Researcher: Which surface does this 75-residue minibinder cover? Its target is an antitoxin Xre/MbcA/ParS-like toxin-binding domain-containing protein from Tistrella, possibly just one domain.

Target: MEPTAHVRIRHSGRILARAAEVFGSREGAERWLQTPSPALDRHRPIDLLRTRRGRTLVETLLARLDYGVYV

Starting binder: SRRERNFIIRFLKAAYDLLVAARRTGESVEFIEVVMKNRLRRGRRAGLVREETYRRLMRIVGDEEAVREALEEFQ

Structure prediction before any mutation:
């Protein structure tokens, strides 16, 4: 239960959808969102979604993981 | 083909860079494998990699040394 509840803040739906595209599944995206990341100073991505700055950091990391979609 | 070779080289460079970064920072290789396998599946669906190469790349995607060796072979 609780993991998906944390993703249900007002901007998380868009970021979850983006992460699901990058990871290829909703389950993979949700797992990533809940795992502390060294690239985010050991914060969990889901814990950064409350602020605009945090959302930007998470979106930038997702873009790097998905980097060169065609670039 | 040139399109296929370009896809393979780009794929391997991305995988290598992410694996090296993960080793240096402690980021989980598992997430990198998931991302790269998804990208490889998308490339196969788009006709950018033939089946035998797809299967080979799927087997090595989380192995930094194997990825490095493959990149040297395709360049």
């Amino acid at each position: 239960m609780e993991p998906t509840a944390h993703v249900r803040i007002r901007h998380s739906g868009r970021i979850l959808a983006r992460a699901a595209e990058v990871f290829g599944s909703r389950e993979g995206a949700e797992r990533w969102l809940q795992t502390p990341s060294p690239a985010l100073d050991r914060h969990r991505p889901i814990d950064l979604l409350r602020t605009r700055r945090g959302r930007t950091l998470v979106e930038t990391l997702l873009a790097r993981l998905d980097y060169g979609v065609y670039v | 083909s040139r399109r296929e070779r370009n896809f393979i080289i780009r794929f391997l460079k991305a995988a290598y860079d992410l694996l090296v970064a993960a080793r240096r920072t402690g980021e989980s290789v598992e997430f990198i494998e998931v991302v790269m396998k998804n990208r490889l599946r998308r490339g196969r669906r788009a006709g950018l990699v033939r089946e035998e190469t797809y299967r080979r790349l799927m087997r090595i995607v989380g192995d930094e040394e194997a990825v490095r060796e493959a990149l040297e072979e395709f360049q």

Modeller: It covers a hydrophobic patch formed by the target's Val22, Phe23, Trp32 and Leu65. The binder's second helix lays Phe31, Val34 and Val35 there, while its Glu27, Glu30, Asn38 and Arg39 make polar contacts around them. Every structure and every verdict on binding here is computed rather than measured. Each round is compared with the reference, the best design so far.

Researcher: What does Arg10Ile/Asn38Trp/Arg39Gly do, across the first two helices?

Modeller: It is predicted to destabilize the complex severely, and the binder can no longer be placed reliably. Binder Asn38 and Arg39 originally hydrogen-bond to the target backbone, at Glu21 and Val22 and at Leu65 and Tyr67 respectively. Losing those anchors may matter more than losing the peripheral Arg10.

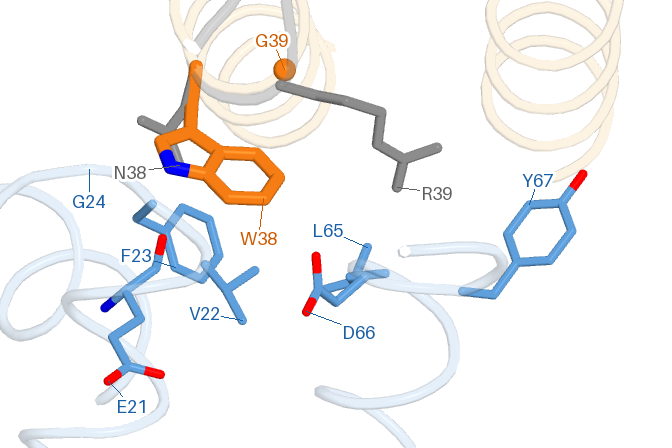
Asn38Trp/Arg39Gly laid onto the earlier pose near target Glu21, Val22, Leu65 and Tyr67, with old side chains gray, new ones orange and target residues blue. These views use one predicted model apiece and draw its polar contacts as dashes; the text goes by what most predictions agree on, which may be fewer bonds.

Researcher: And Arg39Lys alone, in the second helix?

Modeller: This mutation is predicted to stabilize the complex, and it joins the reference. Lysine trades arginine's hydrogen bonds for a salt bridge and backbone hydrogen bond with target Asp66, and rests against Val69. Binder Phe7 and Phe11 also reach that valine, and binder Arg42 pairs with the aspartate. The shorter cation may fit this acidic edge better.

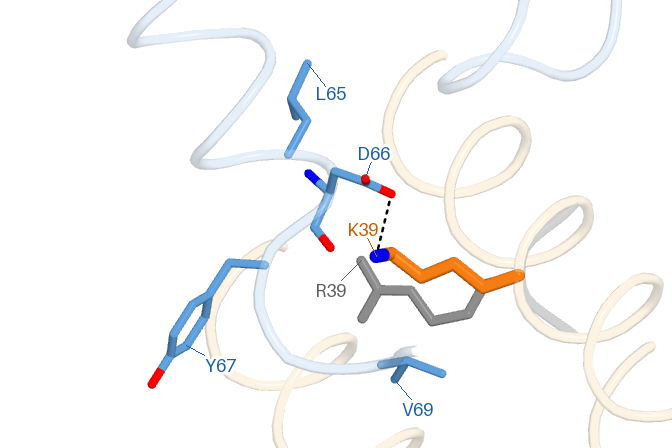
Arg39Lys with target Leu65, Asp66, Tyr67 and Val69.

Researcher: How does Phe7Leu/Phe31Gln/Arg42Gln fare?

Modeller: The predicted effect is destabilizing. Binder Phe31 lies against target Phe23, Arg31, Trp32 and Thr35, whereas glutamine keeps only Trp32, and the neighboring binder Glu30 loses its salt bridge. Leu7 leaves target Val69, and Gln42 swaps target Asp66 for a hydrogen bond to Tyr70. Putting a polar group in the hydrophobic patch is a plausible cause.

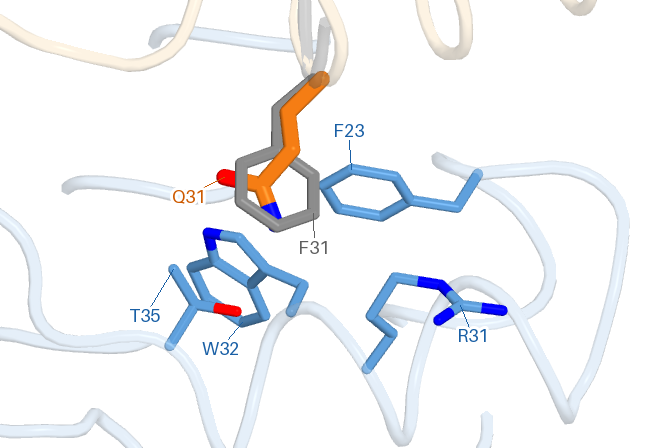
Phe31Gln with target Phe23, Arg31, Trp32 and Thr35.

Researcher: What about Glu30Leu/Phe31Val/Leu48Val?

Modeller: It too is predicted to destabilize the complex. Uncharged Leu30 cannot pair with target Arg31, and the small Val31 gives up target Arg31 and Thr35, though it picks up Leu65. In the binder's loop, Val48 still meets target Val71, so I suspect the other two mutations.

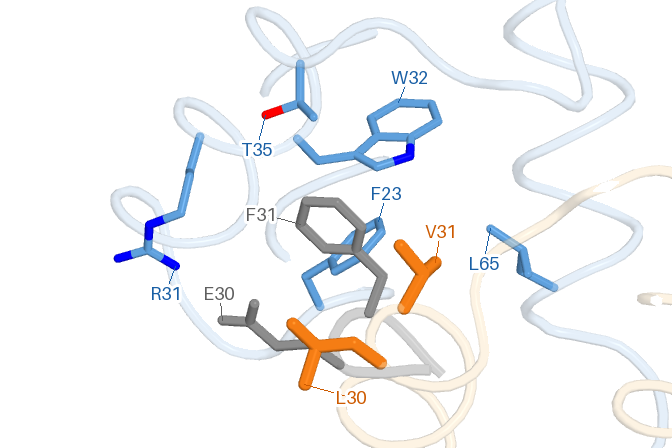
Glu30Leu/Phe31Val near target Phe23, Arg31, Trp32 and Leu65.

Researcher: What comes of Leu18Val/Ile32Met/Ala46Leu?

Modeller: A large destabilization is predicted, and the binder shifts position. On its first helix, Val18 only grazes target Leu65, which leucine sat against, while Met32 moves in from the second. Leu46 finds no lasting partner, and binder Phe11 leaves target Val69. Reshaping these hydrophobic side chains may disturb how the helices sit.

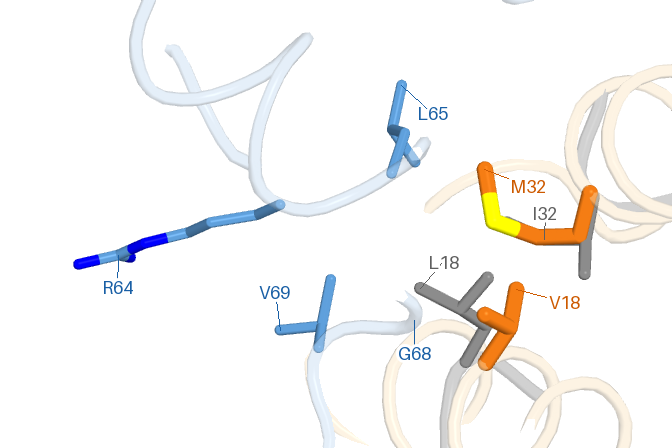
Leu18Val/Ile32Met with target Arg64, Leu65, Gly68 and Val69.

Researcher: And Val35Ala, in the middle of the second helix?

Modeller: Predicted stability is about unchanged. Alanine keeps target Phe23 but loses Val22 and Leu65. Binder Phe11 also loses its contact, and Lys39 its hydrogen bond. New contacts may compensate: binder Ala14 meets target Tyr67, and binder Glu27 reaches target Pro38 and Ala39. The reference keeps valine.

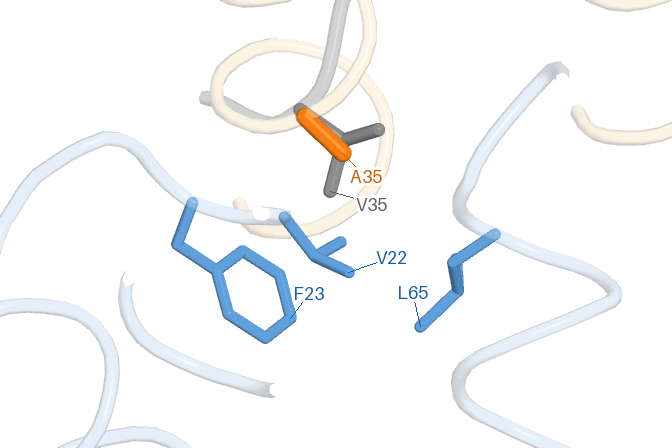
Val35Ala with target Val22, Phe23 and Leu65.

Researcher: What does Arg42Gln do by itself?

Modeller: It is essentially neutral in the prediction and is not kept. The salt bridge from this position to target Asp66 goes, as do the contacts of binder Phe7 and Phe11 with target Val69. These seem dispensable, which points further toward Phe31Gln as the problem in the earlier combination.

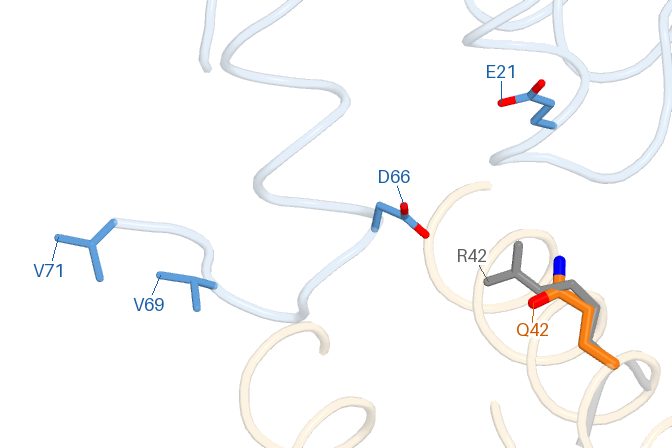
Arg42Gln with target Glu21, Asp66, Val69 and Val71.

Researcher: How about Glu27Thr, in the loop before the second helix?

Modeller: That is predicted to destabilize the complex. Glutamate hydrogen-bonds to target Ser37, while threonine merely brushes Pro38, probably lacking the reach. Binder Phe7 and Phe11 also leave target Val69, but that loss is tolerated with Arg42Gln.

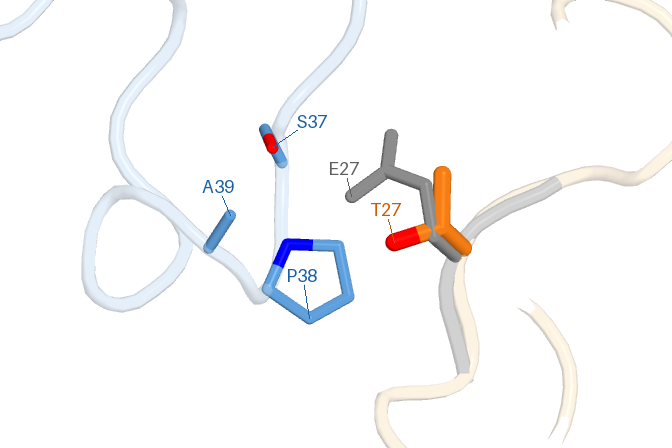
Glu27Thr with target Ser37, Pro38 and Ala39.

Researcher: What happens with Leu18Phe/Phe31Tyr/Val35Ile?

Modeller: The complex is predicted to be strongly destabilized, and the contacts do not explain why. Phe18 adds target Arg64, Ile35 keeps valine's partners, and Tyr31 loses target Arg31 but hydrogen-bonds to Thr35. All three side chains grow, so crowding is possible.

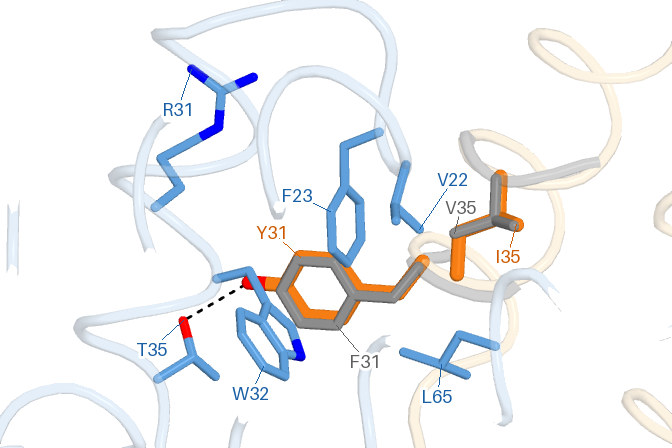
Phe31Tyr/Val35Ile near target Val22, Phe23, Trp32, Thr35 and Leu65.

Researcher: And Leu18Ile/Glu30Asp/Leu48Met?

Modeller: Together they are predicted to destabilize the complex. Ile18 only skims target Leu65, Asp30 loses target Arg31, and Met48 loses target Val71. Packing around target Val69 disappears too. Each mutation preserves chemical class, suggesting that length and branching matter as well.

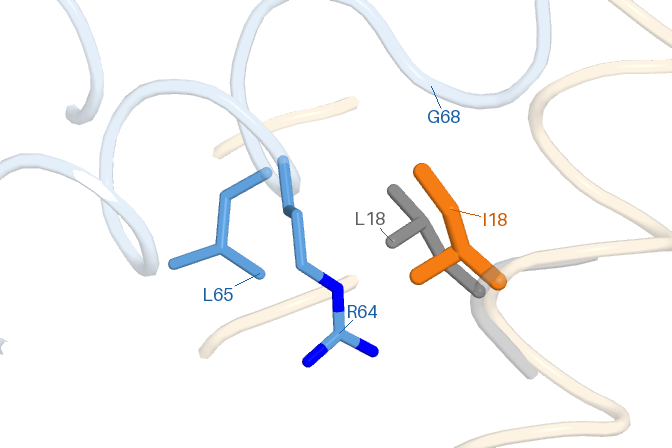
Leu18Ile with target Arg64, Leu65 and Gly68.

Researcher: What does Phe31Leu do alone?

Modeller: The prediction is a less stable complex. Leucine holds target Phe23 and Trp32 but misses Arg31 and Thr35, while binder Glu30 and Phe11 lose their partners. Hydrophobicity alone seems insufficient: the flat ring probably spans the patch and helps position the target arginine for its salt bridge.

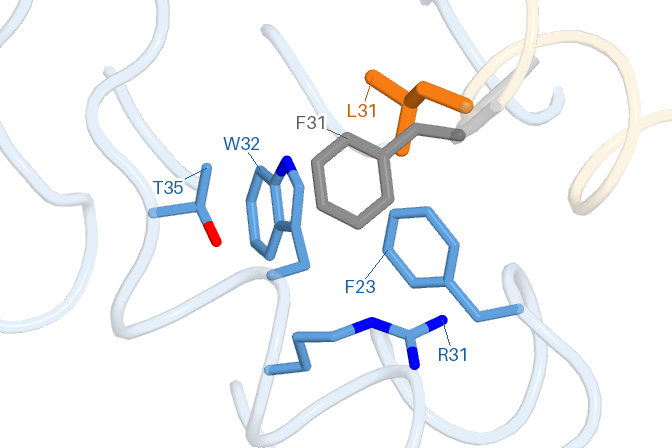
Phe31Leu with target Phe23, Arg31, Trp32 and Thr35.

Researcher: And Phe31Glu?

Modeller: It is predicted to destabilize the complex greatly. Glutamate retains only target Trp32 and forms no salt bridge with target Arg31. Binder Glu27 loses target Ser37, and Phe7 and Phe11 disengage. Burying a charge against aromatic rings is likely costly.

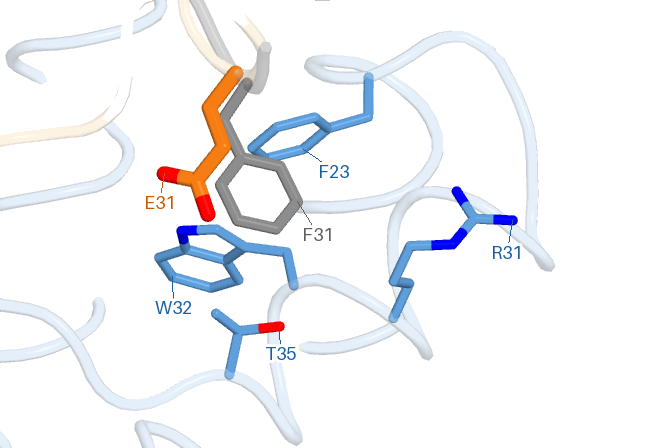
Phe31Glu with target Phe23, Arg31, Trp32 and Thr35.

Researcher: What about Ala46Thr, at the end of the second helix?

Modeller: Modelled stability stays much the same, so alanine remains. It scarcely reaches target Val71, and threonine makes no persistent contact, consistent with a position at the fringe of the interface.

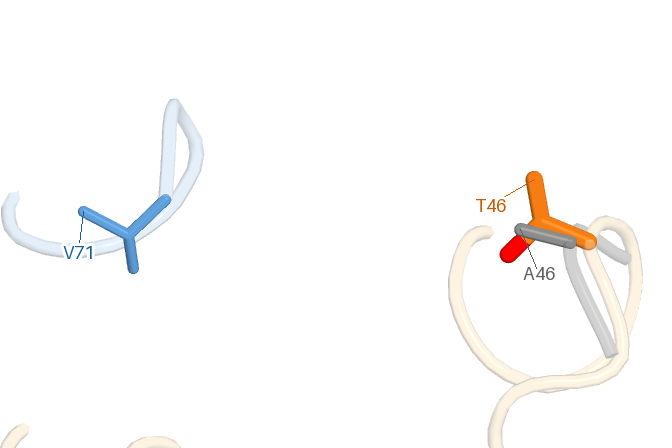
Ala46Thr with target Val71.

Researcher: How does Asp17Ser/Thr25Gly/Arg42Lys fare?

Modeller: This set is predicted to stabilize the complex, and all three enter the reference. The binder settles differently. Ser17, where aspartate had no steady partner, hydrogen-bonds to the backbone of target Gly68. Lys42 bonds to the backbone of target Glu21 instead of pairing with Asp66, and the loop's Gly25 lightly touches target Pro38 and Ala39. Binder Leu18 gains target Gly68, and binder Glu27 gains a hydrogen bond to target Trp32 and contact with Leu65, while packing against target Val69 is lost. A more flexible loop may permit this fit, but no mutation can be credited alone.

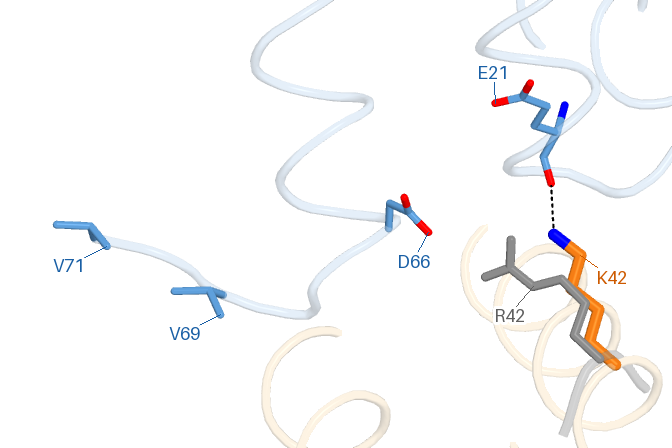
Arg42Lys with target Glu21, Asp66, Val69 and Val71.

Researcher: What follows from Ala21Gly/Val34Leu/Lys42Asp?

Modeller: No clear change in stability is predicted, and the reference stands. Gly21 loosens the contact with target Tyr70, Leu34 covers target Phe23 as valine does, and Asp42 loses the bond to target Glu21. That bond may be inessential, unless leucine offsets its loss.

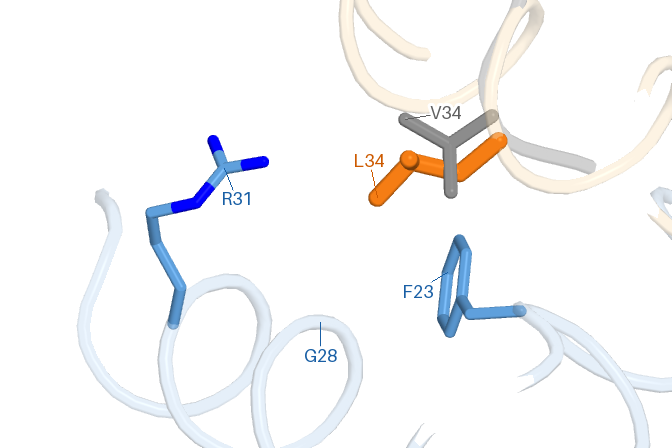
Val34Leu with target Phe23, Gly28 and Arg31.

Researcher: And Ala21His, in the first helix?

Modeller: Histidine is predicted to destabilize the complex. Like alanine, it sits against target Tyr70, but binder Glu27 loses its hydrogen bond to target Trp32. The larger side chain may nudge the nearby loop out of place.

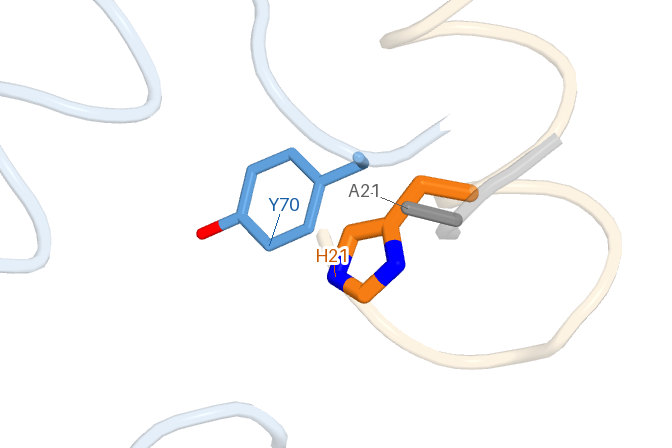
Ala21His with target Tyr70.

Researcher: What does Gly26Lys/Glu27Asp/Lys39Gln do?

Modeller: It sharply destabilizes the modelled complex. The shorter Asp27 loses the hydrogen bonds to target Trp32 and Ser37. Neutral Gln39 keeps the backbone bond to target Asp66 but loses the salt bridge and packing. Lys26, like glycine, hardly meets the target, though it may restrict the loop. Any of the three could contribute.

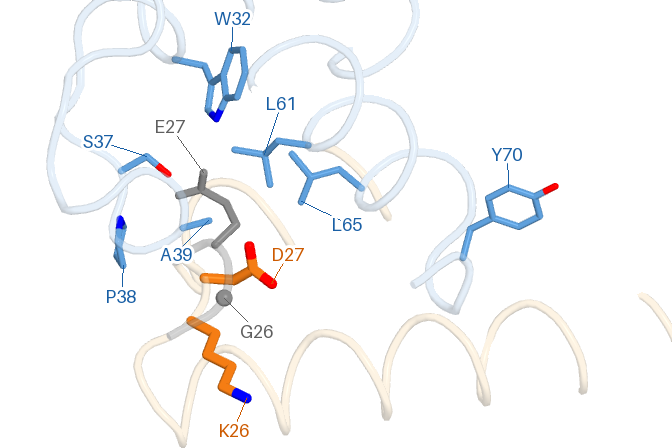
Gly26Lys/Glu27Asp near target Trp32, Ser37, Pro38, Ala39 and Leu65.

Researcher: And Ala21Gly by itself?

Modeller: It is predicted to leave stability about level and is not adopted. Removing the methyl group weakens contact with target Tyr70, but binder Arg24 now leans on that ring, perhaps making up the difference.

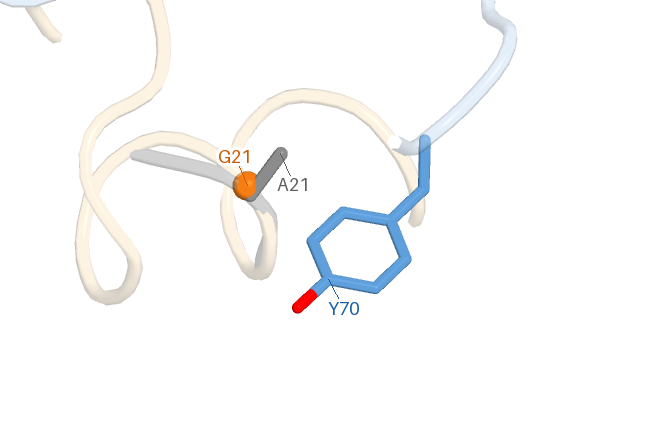
Ala21Gly with target Tyr70.

Researcher: Which design comes out best overall?

Modeller: The one carrying Asp17Ser/Thr25Gly/Arg39Lys/Arg42Lys. It is predicted to form a far more stable complex than the starting binder, with a confidently modelled interface.

Final binder: SRRERNFIIRFLKAAYSLLVAARRGGESVEFIEVVMKNKLRKGRRAGLVREETYRRLMRIVGDEEAVREALEEFQ

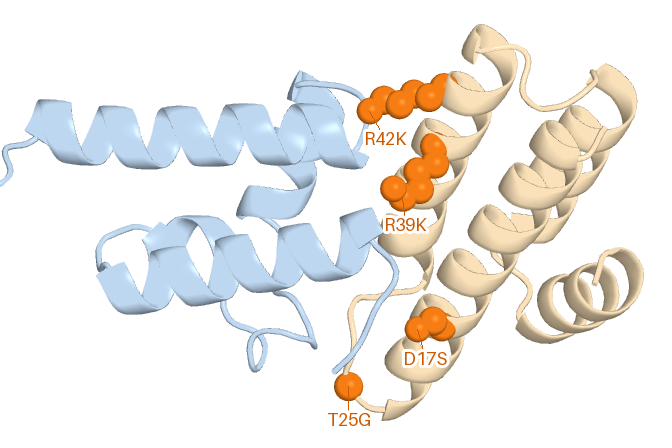
The whole final complex, with the target pale blue, the binder pale orange and side chains that differ from the start as orange spheres.

Researcher: So what does this target want from a binder?

Modeller: The predictions favor phenylalanine at binder position 31, spanning target Phe23, Arg31, Trp32 and Thr35. Around it they favor modest hydrophobic side chains: binder Leu18 against target Leu65, binder Val34 and Val35 against target Phe23, and something small at binder position 21 beside target Tyr70.

At the rim, they favor polar side chains of suitable reach. Binder Glu27 bonds to target Trp32 and Ser37, binder Glu30 pairs with target Arg31, and binder Lys39 pairs with target Asp66. Binder Ser17 and Asn38 bond to the target backbone, although they, like Leu18, Gly25, Glu30 and Val34, are never changed alone. Binder positions 42 and 46 appear tolerant, and 35 accepts alanine.

The predictions argue against an aliphatic, polar or charged residue at binder position 31, a shorter one at 27, bulk at 21, and enlarging several central hydrophobic residues at once.